# Fitting a helical minibinder to D-ribose pyranase

How can a small protein grip a surface where greasy side chains lie among hydroxyls and charges of both signs? Covering the greasy parts releases water, but any polar group buried along the way needs a new partner. That was the problem posed by this site on D-ribose pyranase from Lachnospiraceae.

Target sequence: MLKNSILNSQLLEILCRLGHTQTLCICDAGLPIPPGNKVIDLAFLPGYPDIYSIIRGVLSCTPVEKAYCAQESQSSNSAFMSFVHRELTCEVIMISHDTLKEMSRSCIAYVRTGECTPYANIIFQAATSF

The starting binder, 82 residues long: VARAEIDRVERQAKAVLQKAMRLRMRGMSERERRELLRELKAALRNLERTYGRMDGSNPEEDKIVFEFYMRVARKNIARLEA

Modelled complex:
Amino acid sequence: MLKNSILNSQLLEILCRLGHTQTLCICDAGLPIPPGNKVIDLAFLPGYPDIYSIIRGVLSCTPVEKAYCAQESQSSNSAFMSFVHRELTCEVIMISHDTLKEMSRSCIAYVRTGECTPYANIIFQAATSF
Amino acid sequence: VARAEIDRVERQAKAVLQKAMRLRMRGMSERERRELLRELKAALRNLERTYGRMDGSNPEEDKIVFEFYMRVARKNIARLEA
């Protein structure tokens, strides 16, 4: 088993295809997901897995050119926003939570985590392969 | 740009992109691929036209949302044409 490798086969499959789909939502335990959208449900217990571990894993193998976060998290989840600004080297765009929920419906998949802190959701836009 | 136009163009883009996702998940025929490609291009043209007419009176979030849908549409078109 390689160090720092993602083990979940459903997530690995989506990440290998992300260049064809362009966007992925990594979400907390409570984000509403419409019927018909693909969900890789990793949630096990409240708080497990945390969203930080999942974001790190995805960033380690996925080129991301842009990310979208809820502006409400700036005041209501400063720890999450500090993590995002520290870990992401790409542009991070702040939008309302309602807009983030609507935009997430265009993502190829949701990766549901056990995260229970407020507004801890992110959309990744994969980098173009040229 | 008027609110009604922004909403209409956004709804068109969302509908086409959701169709693109459904067809990708179940597979699509050559006829479906060609139809989807036409619809994506039409939605993209409308997004670009409306985006280009936005000015300082239009909320910044609308510009961000249009930029997002334009990028997703362009990537879908490229994938289908590859």

All structures and binding outcomes here were computer predictions, not measurements. Each variant was built on the best design so far, which we will call the reference, and compared with it.

## I64Y

With I64Y, the complex was predicted to be far more loosely bound. Ile64, on the binder's third helix, had rested against the target's Ile93 and Ile95, and the variant yielded no reliable pose. Presumably a large ring with a hydroxyl fitted this aliphatic patch poorly. Isoleucine stayed.

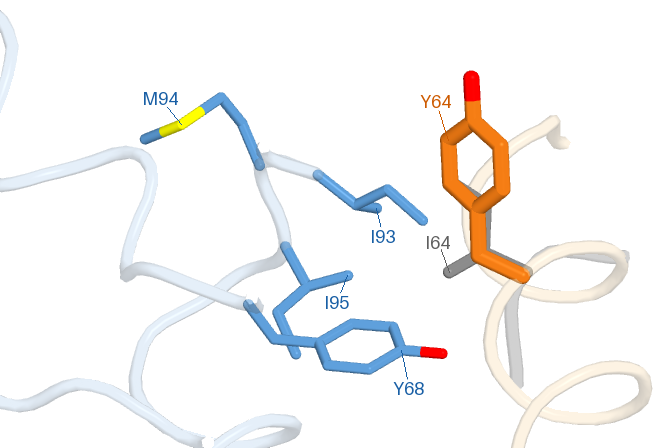
I64Y beside target Tyr68, Ile93, Met94 and Ile95, with the old side chain gray, the new one orange and the target's residues blue. The close-ups each come from a single predicted structure, whose polar contacts are dashed; a bond that most other predictions lack is treated as absent in the text.

## K14V

Should K14V be made, the model said, recognition of the target would deteriorate. Lys14, on the first helix, had lain against the target's Glu102 and formed a salt bridge with it. Short, uncharged valine only grazed that glutamate, which probably explains the loss. We kept lysine.

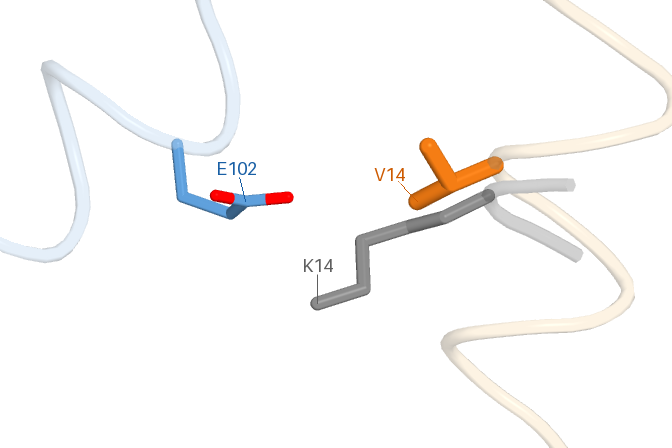
K14V near target Glu102.

## F68S

Under F68S, predicted binding was far worse. The binder's Phe68, on the third helix, had covered the target's Thr23, Tyr68 and Met103. With serine, the model could not place the binder confidently, suggesting that the ring's nonpolar surface anchored the complex. The reference stood.

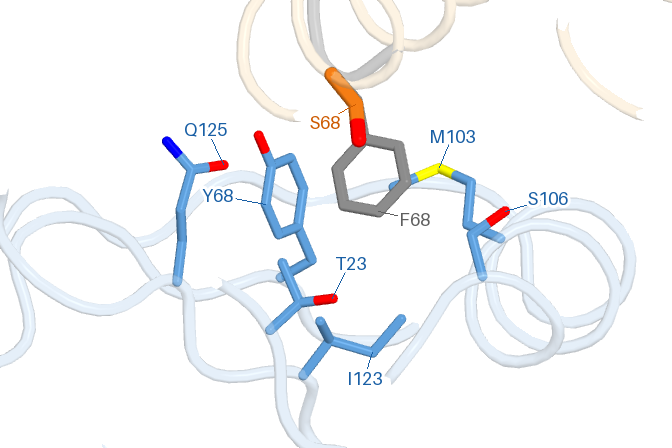
F68S laid onto the earlier pose, among target Thr23, Tyr68, Met103 and Ser106.

## E61K

With E61K, the modelled complex seemed much more loosely bound. Glu61, also on the third helix, had hydrogen-bonded to the target's Ser96 backbone and to the Ser96 and Thr99 side chains. Lysine gave no dependable pose, plausibly because it cannot accept hydrogen bonds as a carboxylate does. Glutamate remained.

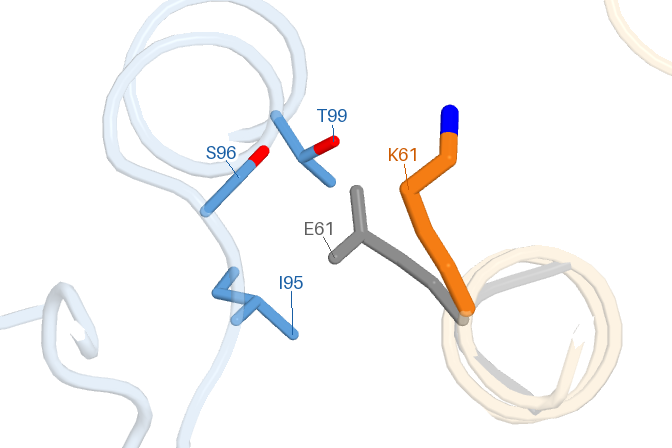
E61K laid onto the earlier pose, beside target Ile95, Ser96 and Thr99.

## K75G

Given K75G, recognition was expected to improve greatly. On the third helix, Lys75 had formed a salt bridge with the target's Glu65 and hydrogen bonds to Thr128 and the Ala126 backbone. Glycine gave these up and merely brushed target residues His20 to Gln22.

So why the gain? Elsewhere, the binder's Gln18 found the target's Arg105 backbone, its Met21 met the target's Asn37, and its Arg71 escaped the like charge of target Lys66. Perhaps removing a long side chain let the whole binder settle better. This variant became the reference.

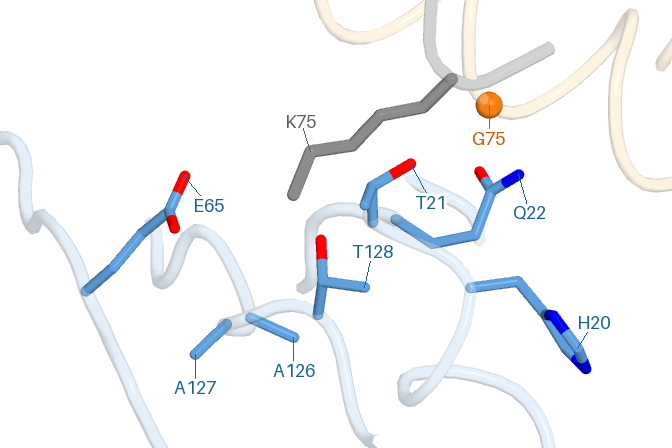
K75G with target His20, Thr21, Gln22, Glu65, Ala126 and Thr128.

## Q18V

Under Q18V, computed binding was much worse. Gln18, on the first helix, had made that hydrogen bond to the target's Arg105 backbone, which valine's side chain cannot supply. The binder's Lys14 and Met21 also lost packing, so the damage may have spread along the helix. Glutamine stayed.

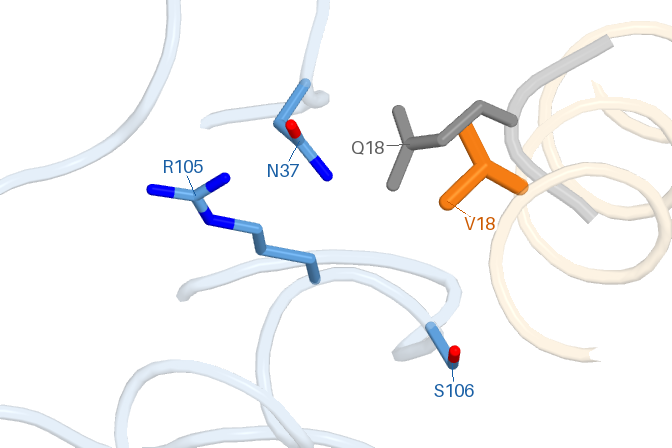
Q18V near target Asn37, Arg105 and Ser106.

## F68H

With F68H, the complex was predicted to be far looser. Histidine still lay against the target's Met103 but let go of Thr23 and Tyr68, and first-helix contacts fell away too. A smaller, more polar ring was apparently a poor substitute, and we retained phenylalanine.

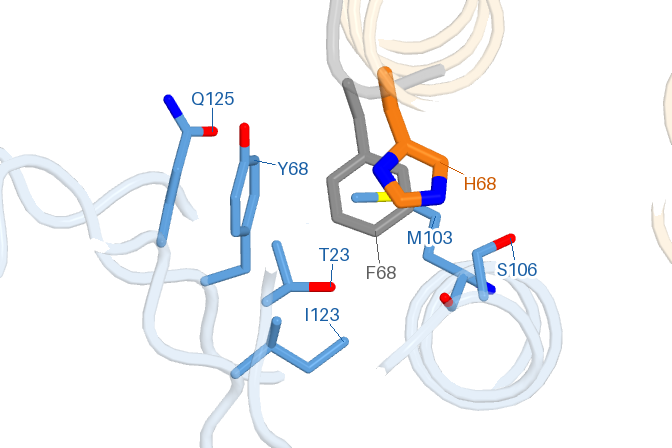
F68H among target Thr23, Tyr68, Met103 and Ser106.

## V72T

Were V72T made, predicted recognition would deteriorate. Val72, on the third helix, had lightly touched the target's Thr23 and Ser106; threonine instead skimmed Thr21 and Gln125. The two are similar in shape, so the cost may have come from a hydroxyl that found no partner on the target. The reference was unchanged.

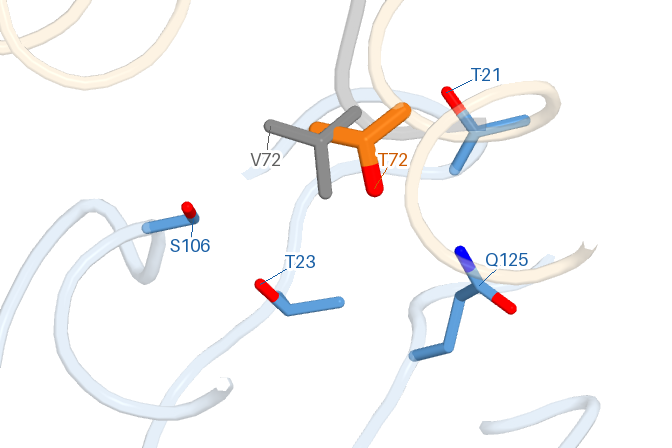
V72T near target Thr21, Thr23, Ser106 and Gln125.

## K14Y

Under K14Y, modelled binding was worse. Tyrosine leaned on the target's Arg105 and abandoned the salt bridge to Glu102. As with valine, the missing positive charge was the likely cause, and lysine stayed.

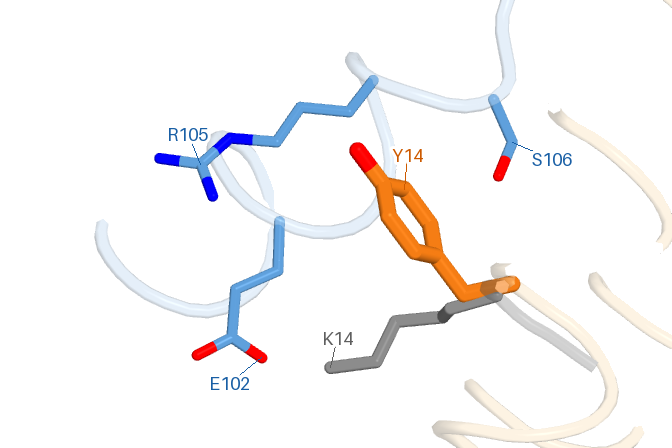
K14Y near target Glu102, Arg105 and Ser106.

## R79Y

With R79Y, the predicted complex seemed about as tightly bound. Arg79, late in the third helix, had sat near the target's similarly charged Arg17. Tyrosine removed that repulsion and settled against the target's His20, but the binder's Gln18 lost its hydrogen bond. Gains and losses may have cancelled, and arginine was kept.

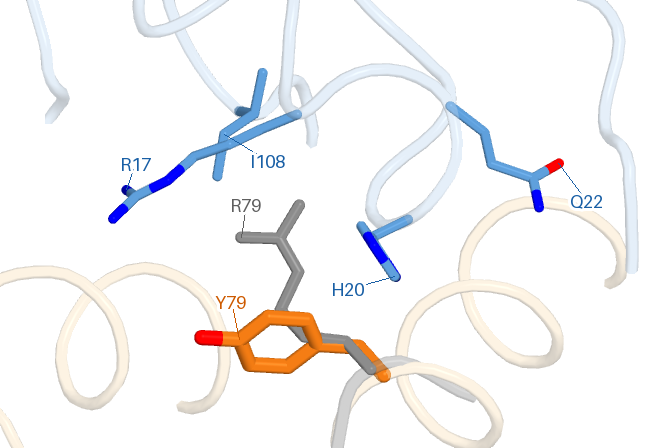
R79Y near target Arg17, His20, Gln22 and Ile108.

## G75L

Should G75L be made, the prediction ran, recognition would deteriorate. Leucine pressed against the target's Gln22, which glycine had only brushed. Meanwhile the binder's Arg71 lost its salt bridge with target Glu65 and again approached Lys66. Like the original lysine, leucine seemed to take up room better left empty, so glycine remained.

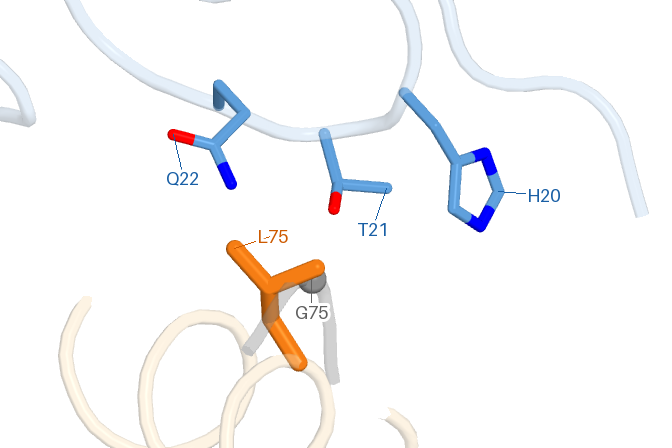
G75L beside target His20, Thr21 and Gln22.

## F68W

Under F68W, predicted binding was worse. Tryptophan kept phenylalanine's partners and added the target's Ser106, Cys107 and Ile123, while the binder's Gln18 lost its hydrogen bond. The wider contact did not explain the result; possibly the larger ring nudged the binder out of position. Phenylalanine stayed.

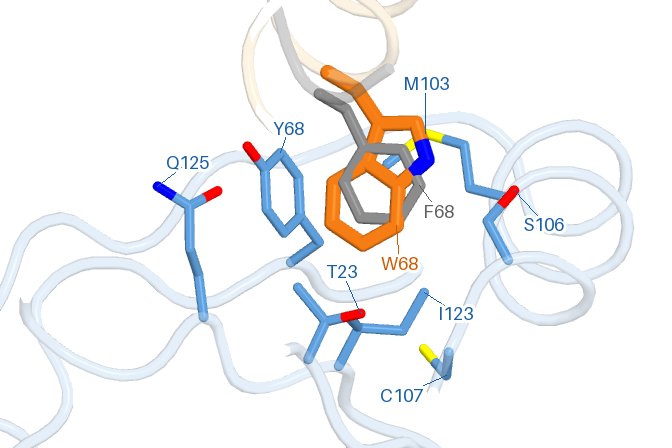
F68W among target Thr23, Tyr68, Met103, Ser106, Cys107 and Ile123.

## V72L

With V72L, the modelled complex seemed more tightly bound. Leucine's touch was still light, but it extended beyond the target's Thr23 and Ser106 to Thr21, Gln22 and Gln125. The binder's Arg24 and Arg79 also gained hydrogen bonds to the target backbone, at Arg17 and His20 respectively. A little more nonpolar reach apparently suited this spot, and the variant became the reference.

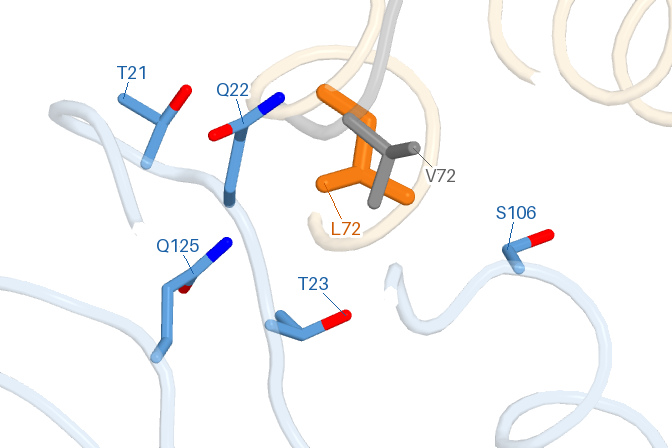
V72L with target Thr21, Gln22, Thr23, Ser106 and Gln125.

## K14R

Given K14R, recognition was expected to continue essentially unaltered. Arginine preserved both the packing and the salt bridge with the target's Glu102, supporting the idea that a long, positive side chain was what mattered. The reference kept its lysine.

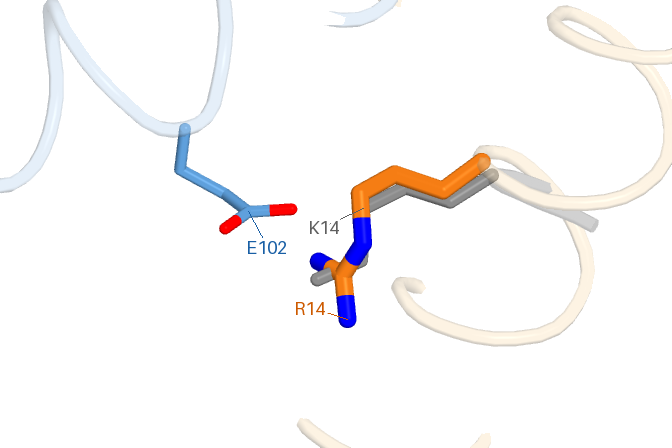
K14R beside target Glu102.

## E61Q

Under E61Q, computed binding was worse. Yet glutamine retained the hydrogen bonds to the target's Ser96 and Thr99, so the local contacts offered no clear explanation. A charged carboxylate generally accepts stronger hydrogen bonds than a neutral amide, which may be the difference. We kept glutamate.

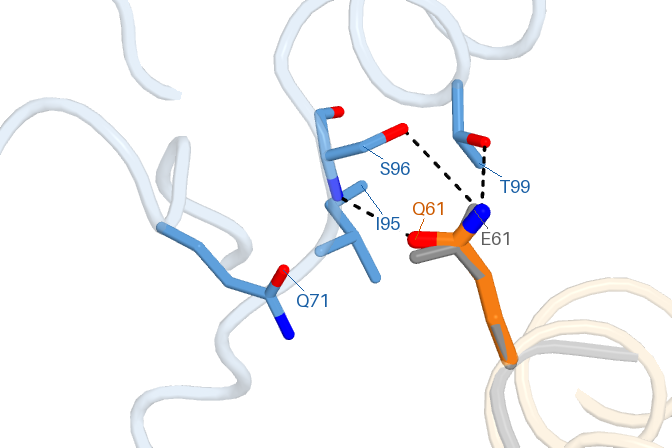
E61Q near target Gln71, Ile95, Ser96 and Thr99.

## L72Y

With L72Y, the complex was predicted to be far more loosely bound. Tyrosine pressed on the target's Thr23 and Ser106 and hydrogen-bonded to the Ser106 backbone. However, the binder's Arg24 and Arg79 lost the hydrogen bonds that had arrived with leucine. The ring may have been too bulky for that arrangement, and leucine stayed.

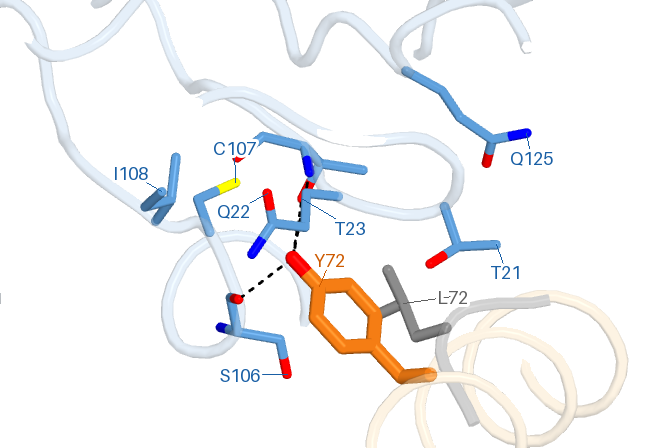
L72Y near target Thr21, Gln22, Thr23, Ser106 and Gln125.

## R71D

Were R71D made, predicted recognition would improve. Arg71, on the third helix, had formed a salt bridge with the target's Glu65 while lying against its positively charged Lys66. Aspartate paired with Lys66 instead and kept the hydrogen bond to the target's Gln125. Turning a like-charged neighbor into a partner probably helped, and this variant became the reference.

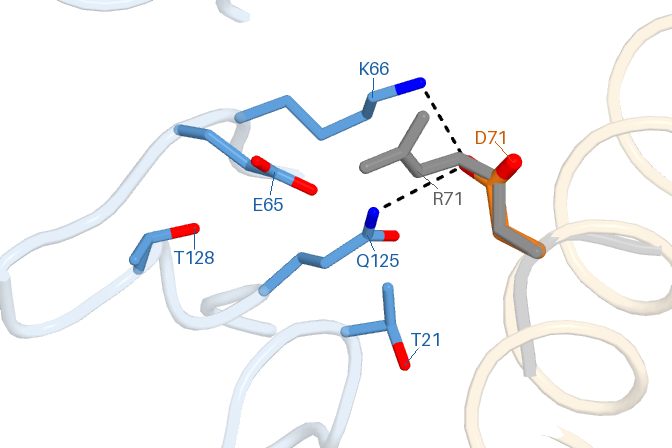
R71D with target Glu65, Lys66 and Gln125.

## What this target asks of a binder

The best design overall carried K75G, V72L and R71D, and was predicted to bind far better than the start, with a confidently modelled interface.

Final sequence: VARAEIDRVERQAKAVLQKAMRLRMRGMSERERRELLRELKAALRNLERTYGRMDGSNPEEDKIVFEFYMDLARGNIARLEA

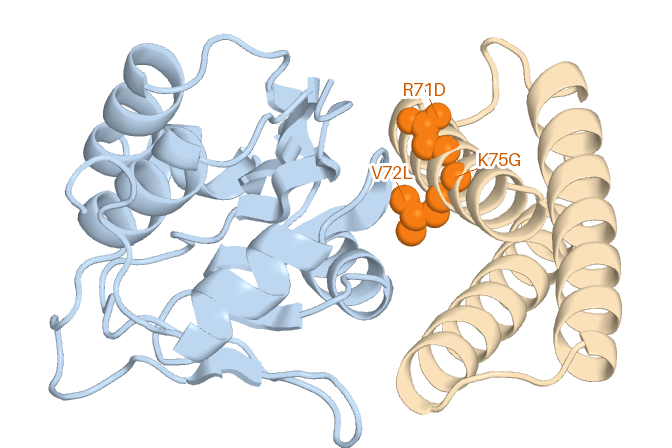
The final complex, with the target pale blue, the binder pale orange and side chains that differ from the start as orange spheres.

The predictions favored a nonpolar center on the binder's third helix: Ile64 against the target's Ile93 and Ile95, Phe68 over its Thr23, Tyr68 and Met103, and a medium-sized leucine at 72. They favored leaving room at binder position 75, where glycine beat both lysine and leucine.

Around that center, they favored glutamate at 61 for the target's Ser96 and Thr99, aspartate at 71 for its Lys66, and lysine or arginine at 14 for its Glu102. Glutamine was preferred to valine at binder position 18, while 79 tolerated arginine or tyrosine.

They argued against tyrosine at 64 or 72, threonine at 72, a smaller polar residue or a larger ring at 68, and giving up the charge at 14 or 61. In these models, extra contacts at one position did not guarantee a better fit for the binder as a whole.